Student: What surface does the binder cover?

Tutor: The target is a putative quinol monooxygenase from Aeromonas, and this nanobody lies across a helical patch, neighbouring strands and a loop. The structures, like every change in binding, come from prediction, not measurement.

Student: The target is: MTDYERAIQMKIYCVAQYLPKKGCEERLFNALKSLEEGSCQEPGCIQYVTTKRVASPFAEGGGLPIVMNEIWASIDDFEYHCQTKPIKAFFENECLSQNGSVESWDVSIFEGE

The starting nanobody is: QVQLQESGGGLVQAGGSLRLSCAASGRIFSIYLMGWFRQAPGKEREFVAAVMWRVGITYNADSVKGRFTISRDNAKNTVSLQMNSLKPEDTAVYYCAAIERGGGSYLLDIYWGQGTQVTVSS

Numbering is sequential along each chain. The first step makes F29S, Y106F and L107D in the binder. Phe29 has no steady contact, Tyr106 rests against target Gly63, Leu64 and Asp106, and Leu107 grazes target Leu19 and Ser104. What happens?

Tutor: They are predicted to be tolerated, but are not kept. Phe106 adds target Gln17 and a backbone hydrogen bond to Ser104, and binder Tyr32 bonds to target Trp105. Ser29 and Asp107 make no lasting contact.

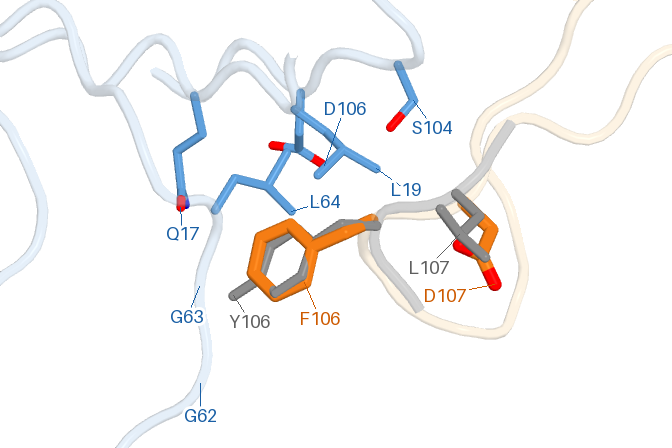
Y106F and L107D (old side chains gray, new orange) near target Gln17, Leu19, Leu64 and Ser104 (blue). Each close-up shows one of several predicted models, with close polar atoms joined by dashes; the text follows the consensus of the predictions, so the two can differ.

Student: And Y59N with L108V? Tyr59, in CDR2, lies against target Lys88, Phe91, Glu92 and Leu96; Leu108, in CDR3, against target Ser104 and Trp105.

Tutor: Predicted binding is far weaker, with no reliable placement. Both side chains shrink, probably sacrificing packing on helix and strand together.

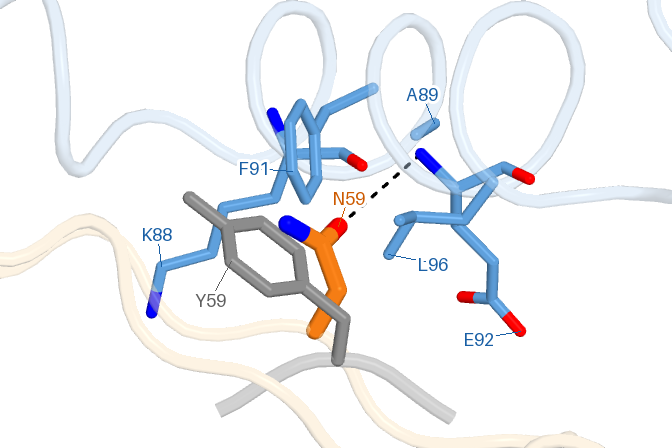
Y59N beside target Lys88, Phe91, Glu92 and Leu96.

Student: Y59R and L107I alter that helix contact and the light touch on target Leu19 and Ser104. How do they fare?

Tutor: The variant ranks far lower, and its pose is uncertain. Arginine could pair with target Glu92, but may suit Lys88 and the hydrophobic neighbours poorly.

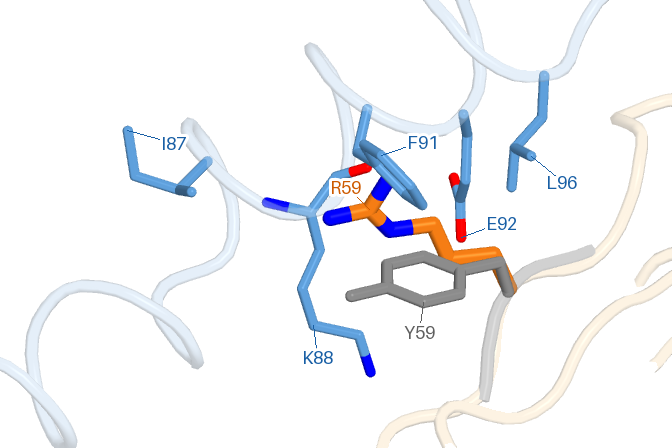
Y59R, laid onto the earlier pose, near target Lys88, Phe91 and Glu92.

Student: What about Y59L and L107M, at the same contacts?

Tutor: This is a poorer predicted binder. Met107 settles against target Leu19 and Ser104, but Leu59 loses target Phe91, suggesting that hydrophobicity alone cannot replace the ring.

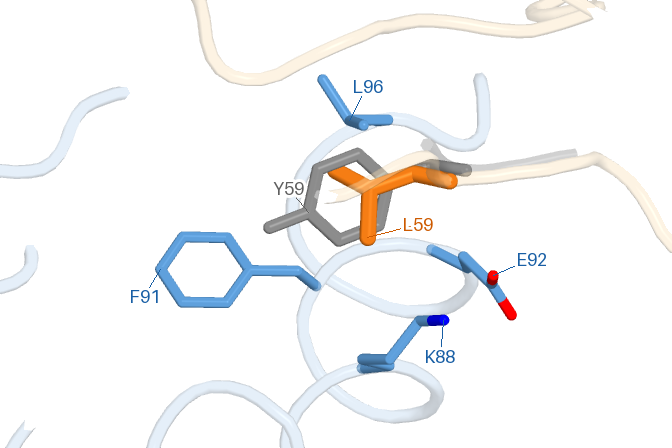
Y59L beside target Lys88, Phe91 and Leu96.

Student: Next come Y106F, at the contact with the target's loop, and I110Y, where isoleucine has no steady partner.

Tutor: Predicted binding is essentially unchanged, so the start stays. Phe106 again adds target Gln17 and the Ser104 bond, while Tyr110 finds no partner. The hydroxyl of binder Tyr106 seems dispensable.

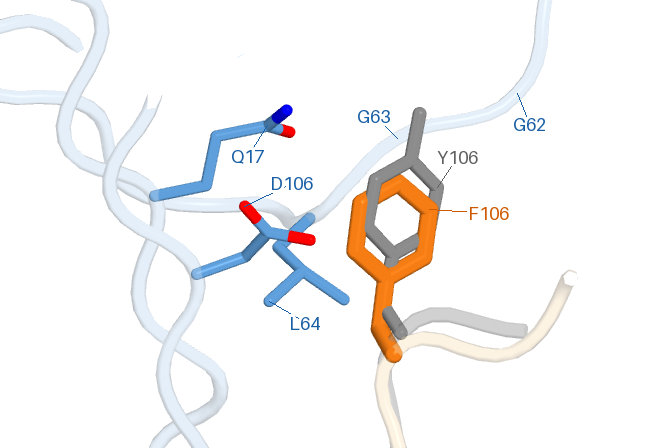
Y106F near target Gln17, Gly63, Leu64 and Asp106.

Student: And L33V with Y59F? Leu33, in CDR1, shares target Phe91 and Leu96 with binder Tyr59.

Tutor: The modelled interaction gets much weaker. Phe59 keeps tyrosine's partners, while Val33 only brushes target Phe91 and Trp105. Valine's shorter reach may be responsible, though the lost hydroxyl could matter too.

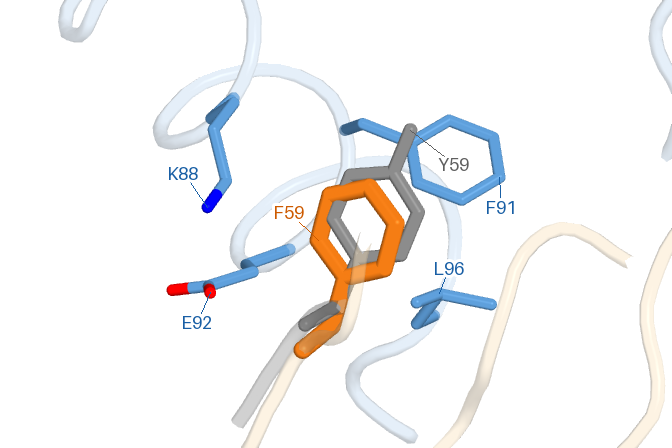
Y59F beside target Lys88, Phe91, Glu92 and Leu96.

Student: Y106I and L108W change the residues against the target's loop and its Ser104 and Trp105. What follows?

Tutor: The design ranks lower. Ile106 keeps the same partners, and Trp108 hydrogen-bonds to target Ser104 and Trp105, so the contacts do not explain the drop.

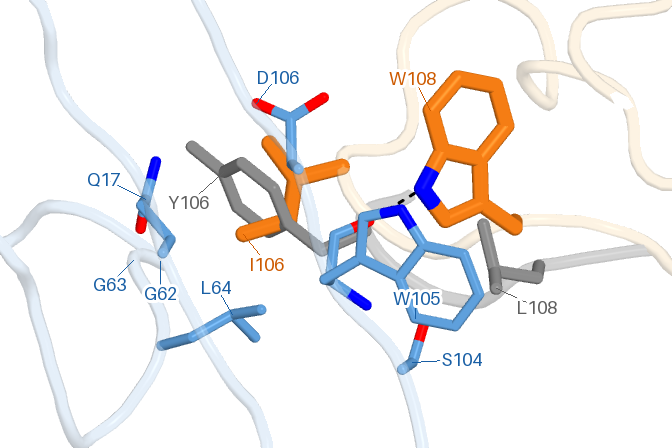
Y106I and L108W near target Leu64, Ser104, Trp105 and Asp106.

Student: What of Y59D, R101A and Y106R? The tyrosines meet the target's helix and loop, and Arg101 grazes target Asp106.

Tutor: Together they are predicted to be severely damaging, leaving no dependable pose. Both aromatic contacts become charged, and target Glu92 may repel binder Asp59.

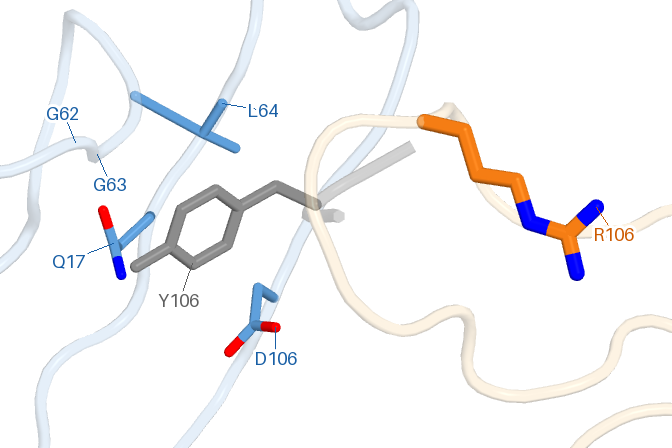
Y106R, laid onto the earlier pose, near target Gly63, Leu64 and Asp106.

Student: Now Y106R comes with L33I and I57P. Leu33 touches target Phe91 and Leu96, and Ile57 touches target Gln83 and Lys88.

Tutor: That is a far poorer predicted binder. Ile33 retains only target Phe91, Pro57 only target Gln83, and Arg106 only target Leu64. Thinner packing throughout is the likely cause.

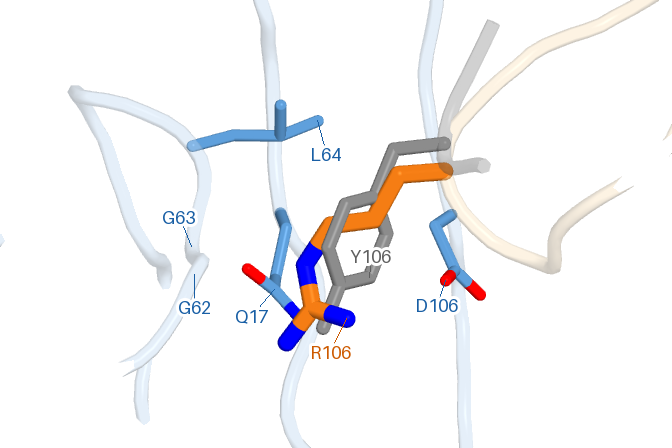
Y106R near target Gly63, Leu64 and Asp106.

Student: How about F29S and Y32L in CDR1, with I110Y? None of the old residues steadily touches the target.

Tutor: Predicted binding is stronger, making this the best design so far. Tyr110 brushes target Cys95 and Trp105, and binder Arg101 now presses against target Asp106. Ser29 and Leu32 lack steady contacts, so any effect of theirs is probably indirect.

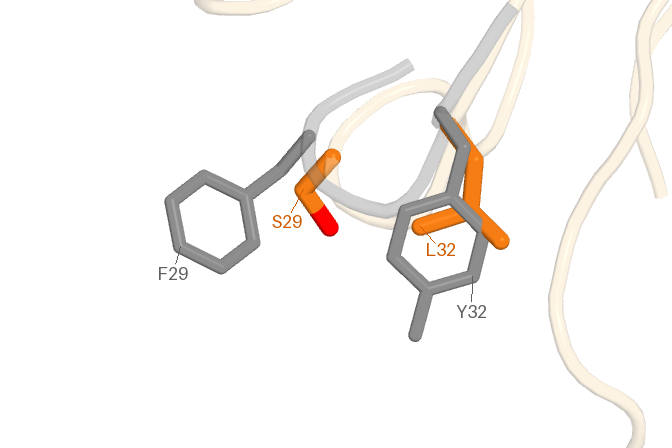
Y32L and F29S, with no target residue close enough to draw.

Student: From that design, what do L33Y and Y59S do? Leu33 now touches target Phe91, and Tyr59 still covers the helix.

Tutor: They rank far lower, without a trustworthy pose. Serine probably leaves a gap that a bulkier residue 33 cannot fill.

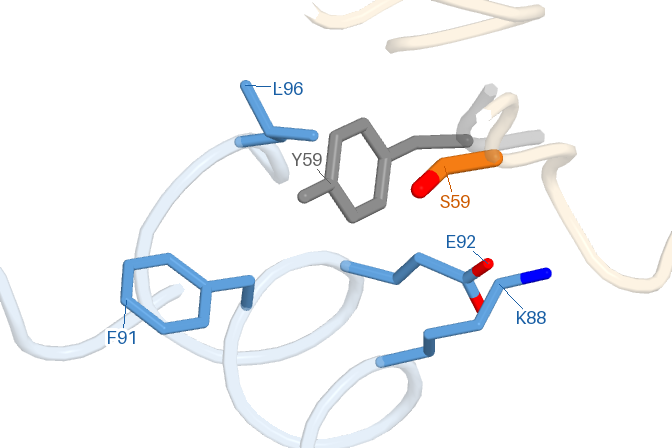
Y59S beside target Lys88, Phe91, Glu92 and Leu96.

Student: And R101I, L107Y and L108G? Arg101 forms a salt bridge with target Asp106, Leu107 grazes target Leu19 and Ser104, and Leu108 lies along target Ser104 and Trp105, with a backbone bond to the former.

Tutor: Predicted binding is much weaker. Tyr107 rests on target Leu19, but Ile101 and Gly108 disengage. Binder Thr58 and Tyr106 also lose backbone bonds, suggesting that the loosening spreads beyond the mutated sites.

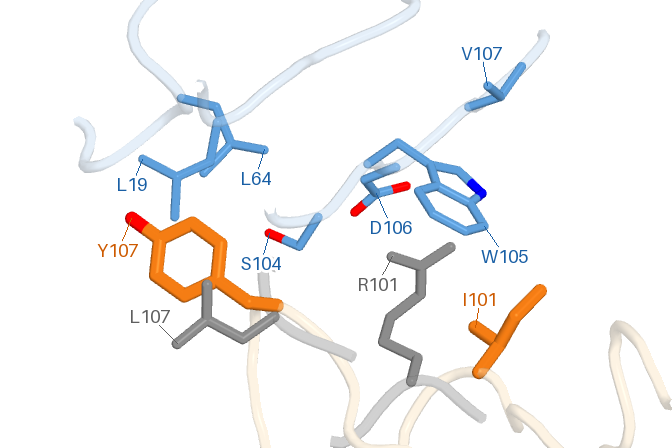
L107Y and R101I near target Leu19, Ser104, Trp105 and Asp106.

Student: What if Y59D and L108V alter the helix and strand contacts together?

Tutor: The pair is predicted to be highly damaging, and the binder cannot be placed confidently. A negative charge near target Glu92 and less reach toward Trp105 are plausible reasons.

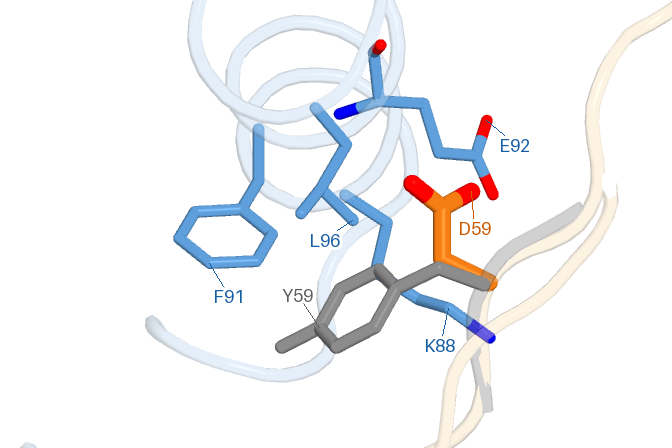
Y59D, laid onto the earlier pose, near target Lys88, Phe91 and Glu92.

Student: Next are T58Q and Y59K. Thr58, beside the helix-covering tyrosine, makes a backbone hydrogen bond to target Lys88.

Tutor: This variant ranks far lower, with no clear pose. Glutamine could in principle keep a backbone bond, so I suspect the lost ring, though this step cannot separate them.

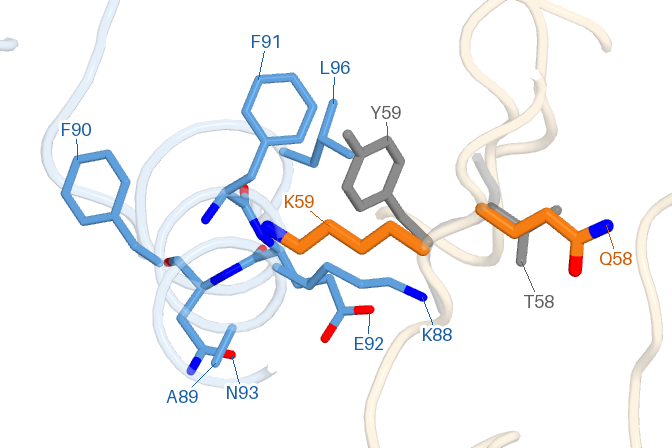
Y59K and T58Q, laid onto the earlier pose, near target Lys88, Phe91 and Glu92.

Student: And R101K with L108W, at the salt bridge and the contact with target Ser104 and Trp105?

Tutor: The modelled interaction gets weaker. Lys101 keeps the bridge but not the packing against target Asp106. Trp108 adds target Glu103 but loses the Ser104 backbone bond. Either loss could contribute.

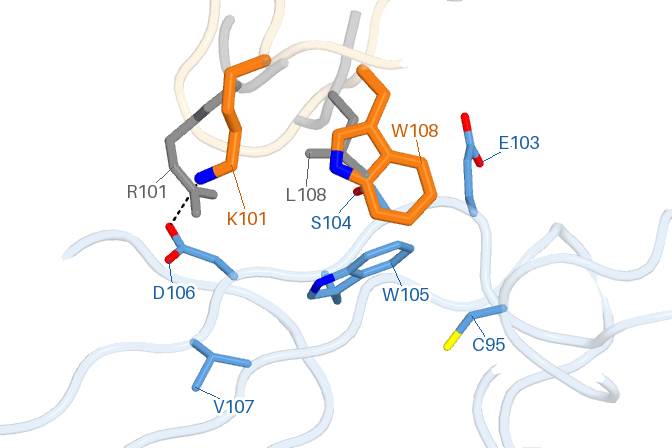
L108W and R101K near target Glu103, Ser104, Trp105 and Asp106.

Student: What about V55S in CDR2 and S105T in CDR3? Neither old residue has a steady contact.

Tutor: They are predicted to be advantageous and are carried forward. Neither new residue engages the target. Binder Leu33 regains target Leu96, but the contacts offer no direct explanation.

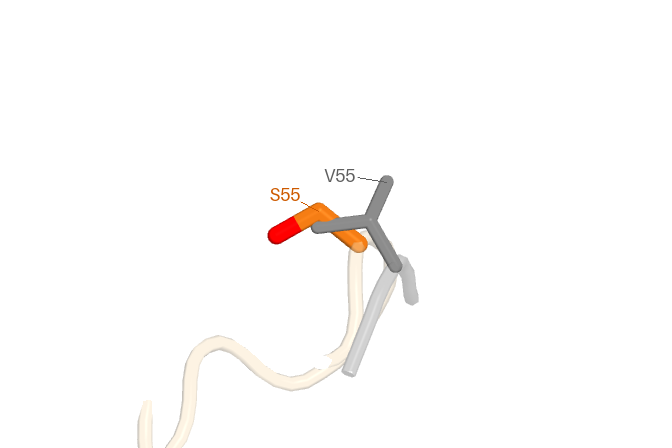
V55S, with no target residue close enough to draw.

Student: Then I99V and R101K? Ile99 grazes target Trp105. Arg101 now bonds to that tryptophan's backbone as well as holding target Asp106.

Tutor: The ranking hardly moves, and neither is kept. Val99 loses contact and Lys101 retains only the salt bridge, so positive charge may be what matters most there.

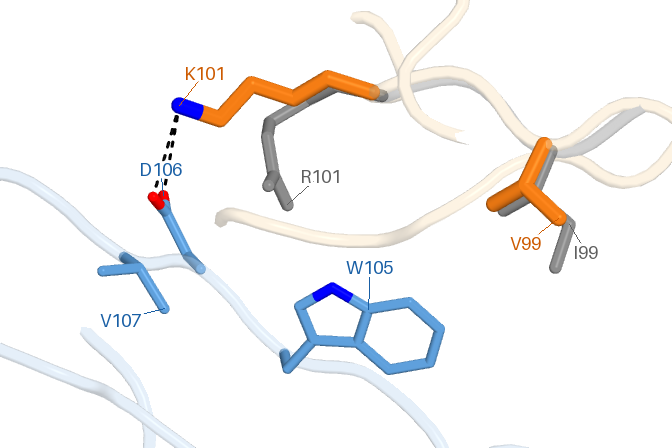
R101K and I99V near target Trp105 and Asp106.

Student: And I99L with G102R? Ile99 has that light touch on target Trp105, and Gly102 has no steady partner.

Tutor: This better predicted binder becomes the best design so far. Leu99 sits against target Trp105, although binder Tyr106 loses its backbone bond to target Ser104. Leucine's shape may fit the indole better, but Arg102, without steady contacts, could help indirectly.

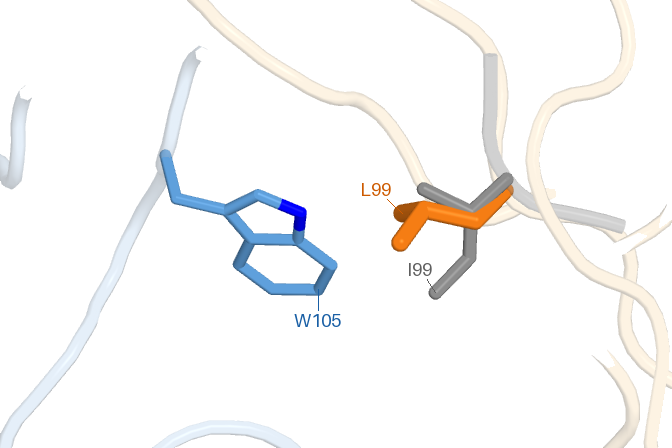
I99L beside target Trp105.

Student: What do L33V and R101P do? Leu33 touches target Leu96, and Arg101 holds target Trp105 and Asp106.

Tutor: Predicted binding is weaker. Val33 merely brushes target Leu96 and Trp105, and Pro101 disengages. Those losses apparently outweigh binder Tyr106 regaining its backbone bond.

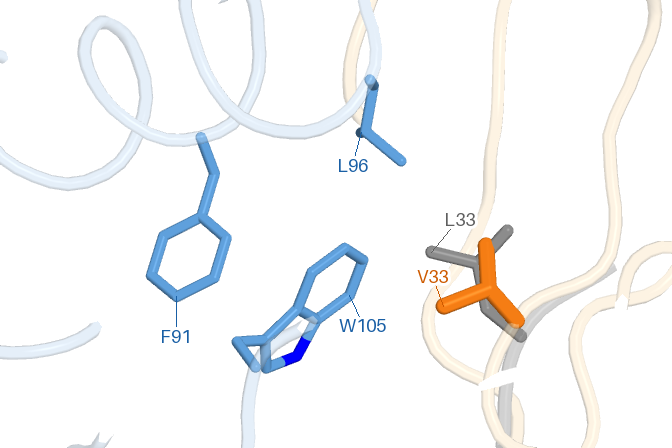
L33V near target Phe91, Leu96 and Trp105.

Student: Which design is best overall?

Tutor: The one carrying F29S, Y32L, V55S, I99L, G102R, S105T and I110Y, which ranks far higher than the start and has a confidently predicted interface: QVQLQESGGGLVQAGGSLRLSCAASGRISSILLMGWFRQAPGKEREFVAAVMWRSGITYNADSVKGRFTISRDNAKNTVSLQMNSLKPEDTAVYYCAALERRGGTYLLDYYWGQGTQVTVSS

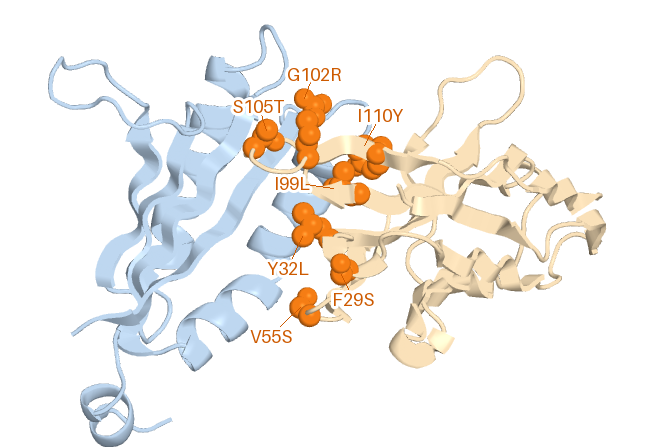
The final complex, target pale blue and binder pale orange, with side chains that differ from the start as orange spheres.

Student: So what does this target want from a binder?

Tutor: On the helical patch, the predictions favor binder Tyr59 across target Lys88, Phe91, Glu92 and Leu96, supported by hydrophobic binder residues Leu33, Phe47, Met52 and Ile57. Binder Thr58 and Asn60 supply backbone bonds, and binder Lys65 pairs with target Glu92.

Along the strand, they favor leucines at binder positions 99 and 108 against target Trp105, a positive residue at 101 for target Asp106, and tyrosine or phenylalanine at binder position 106 over the loop.

They argue against replacing binder Tyr59, Leu33 or Leu108, removing the charge at 101, or putting arginine at 106. Every such variant ranks lower, although mutations always come in groups, so each position's share remains an inference.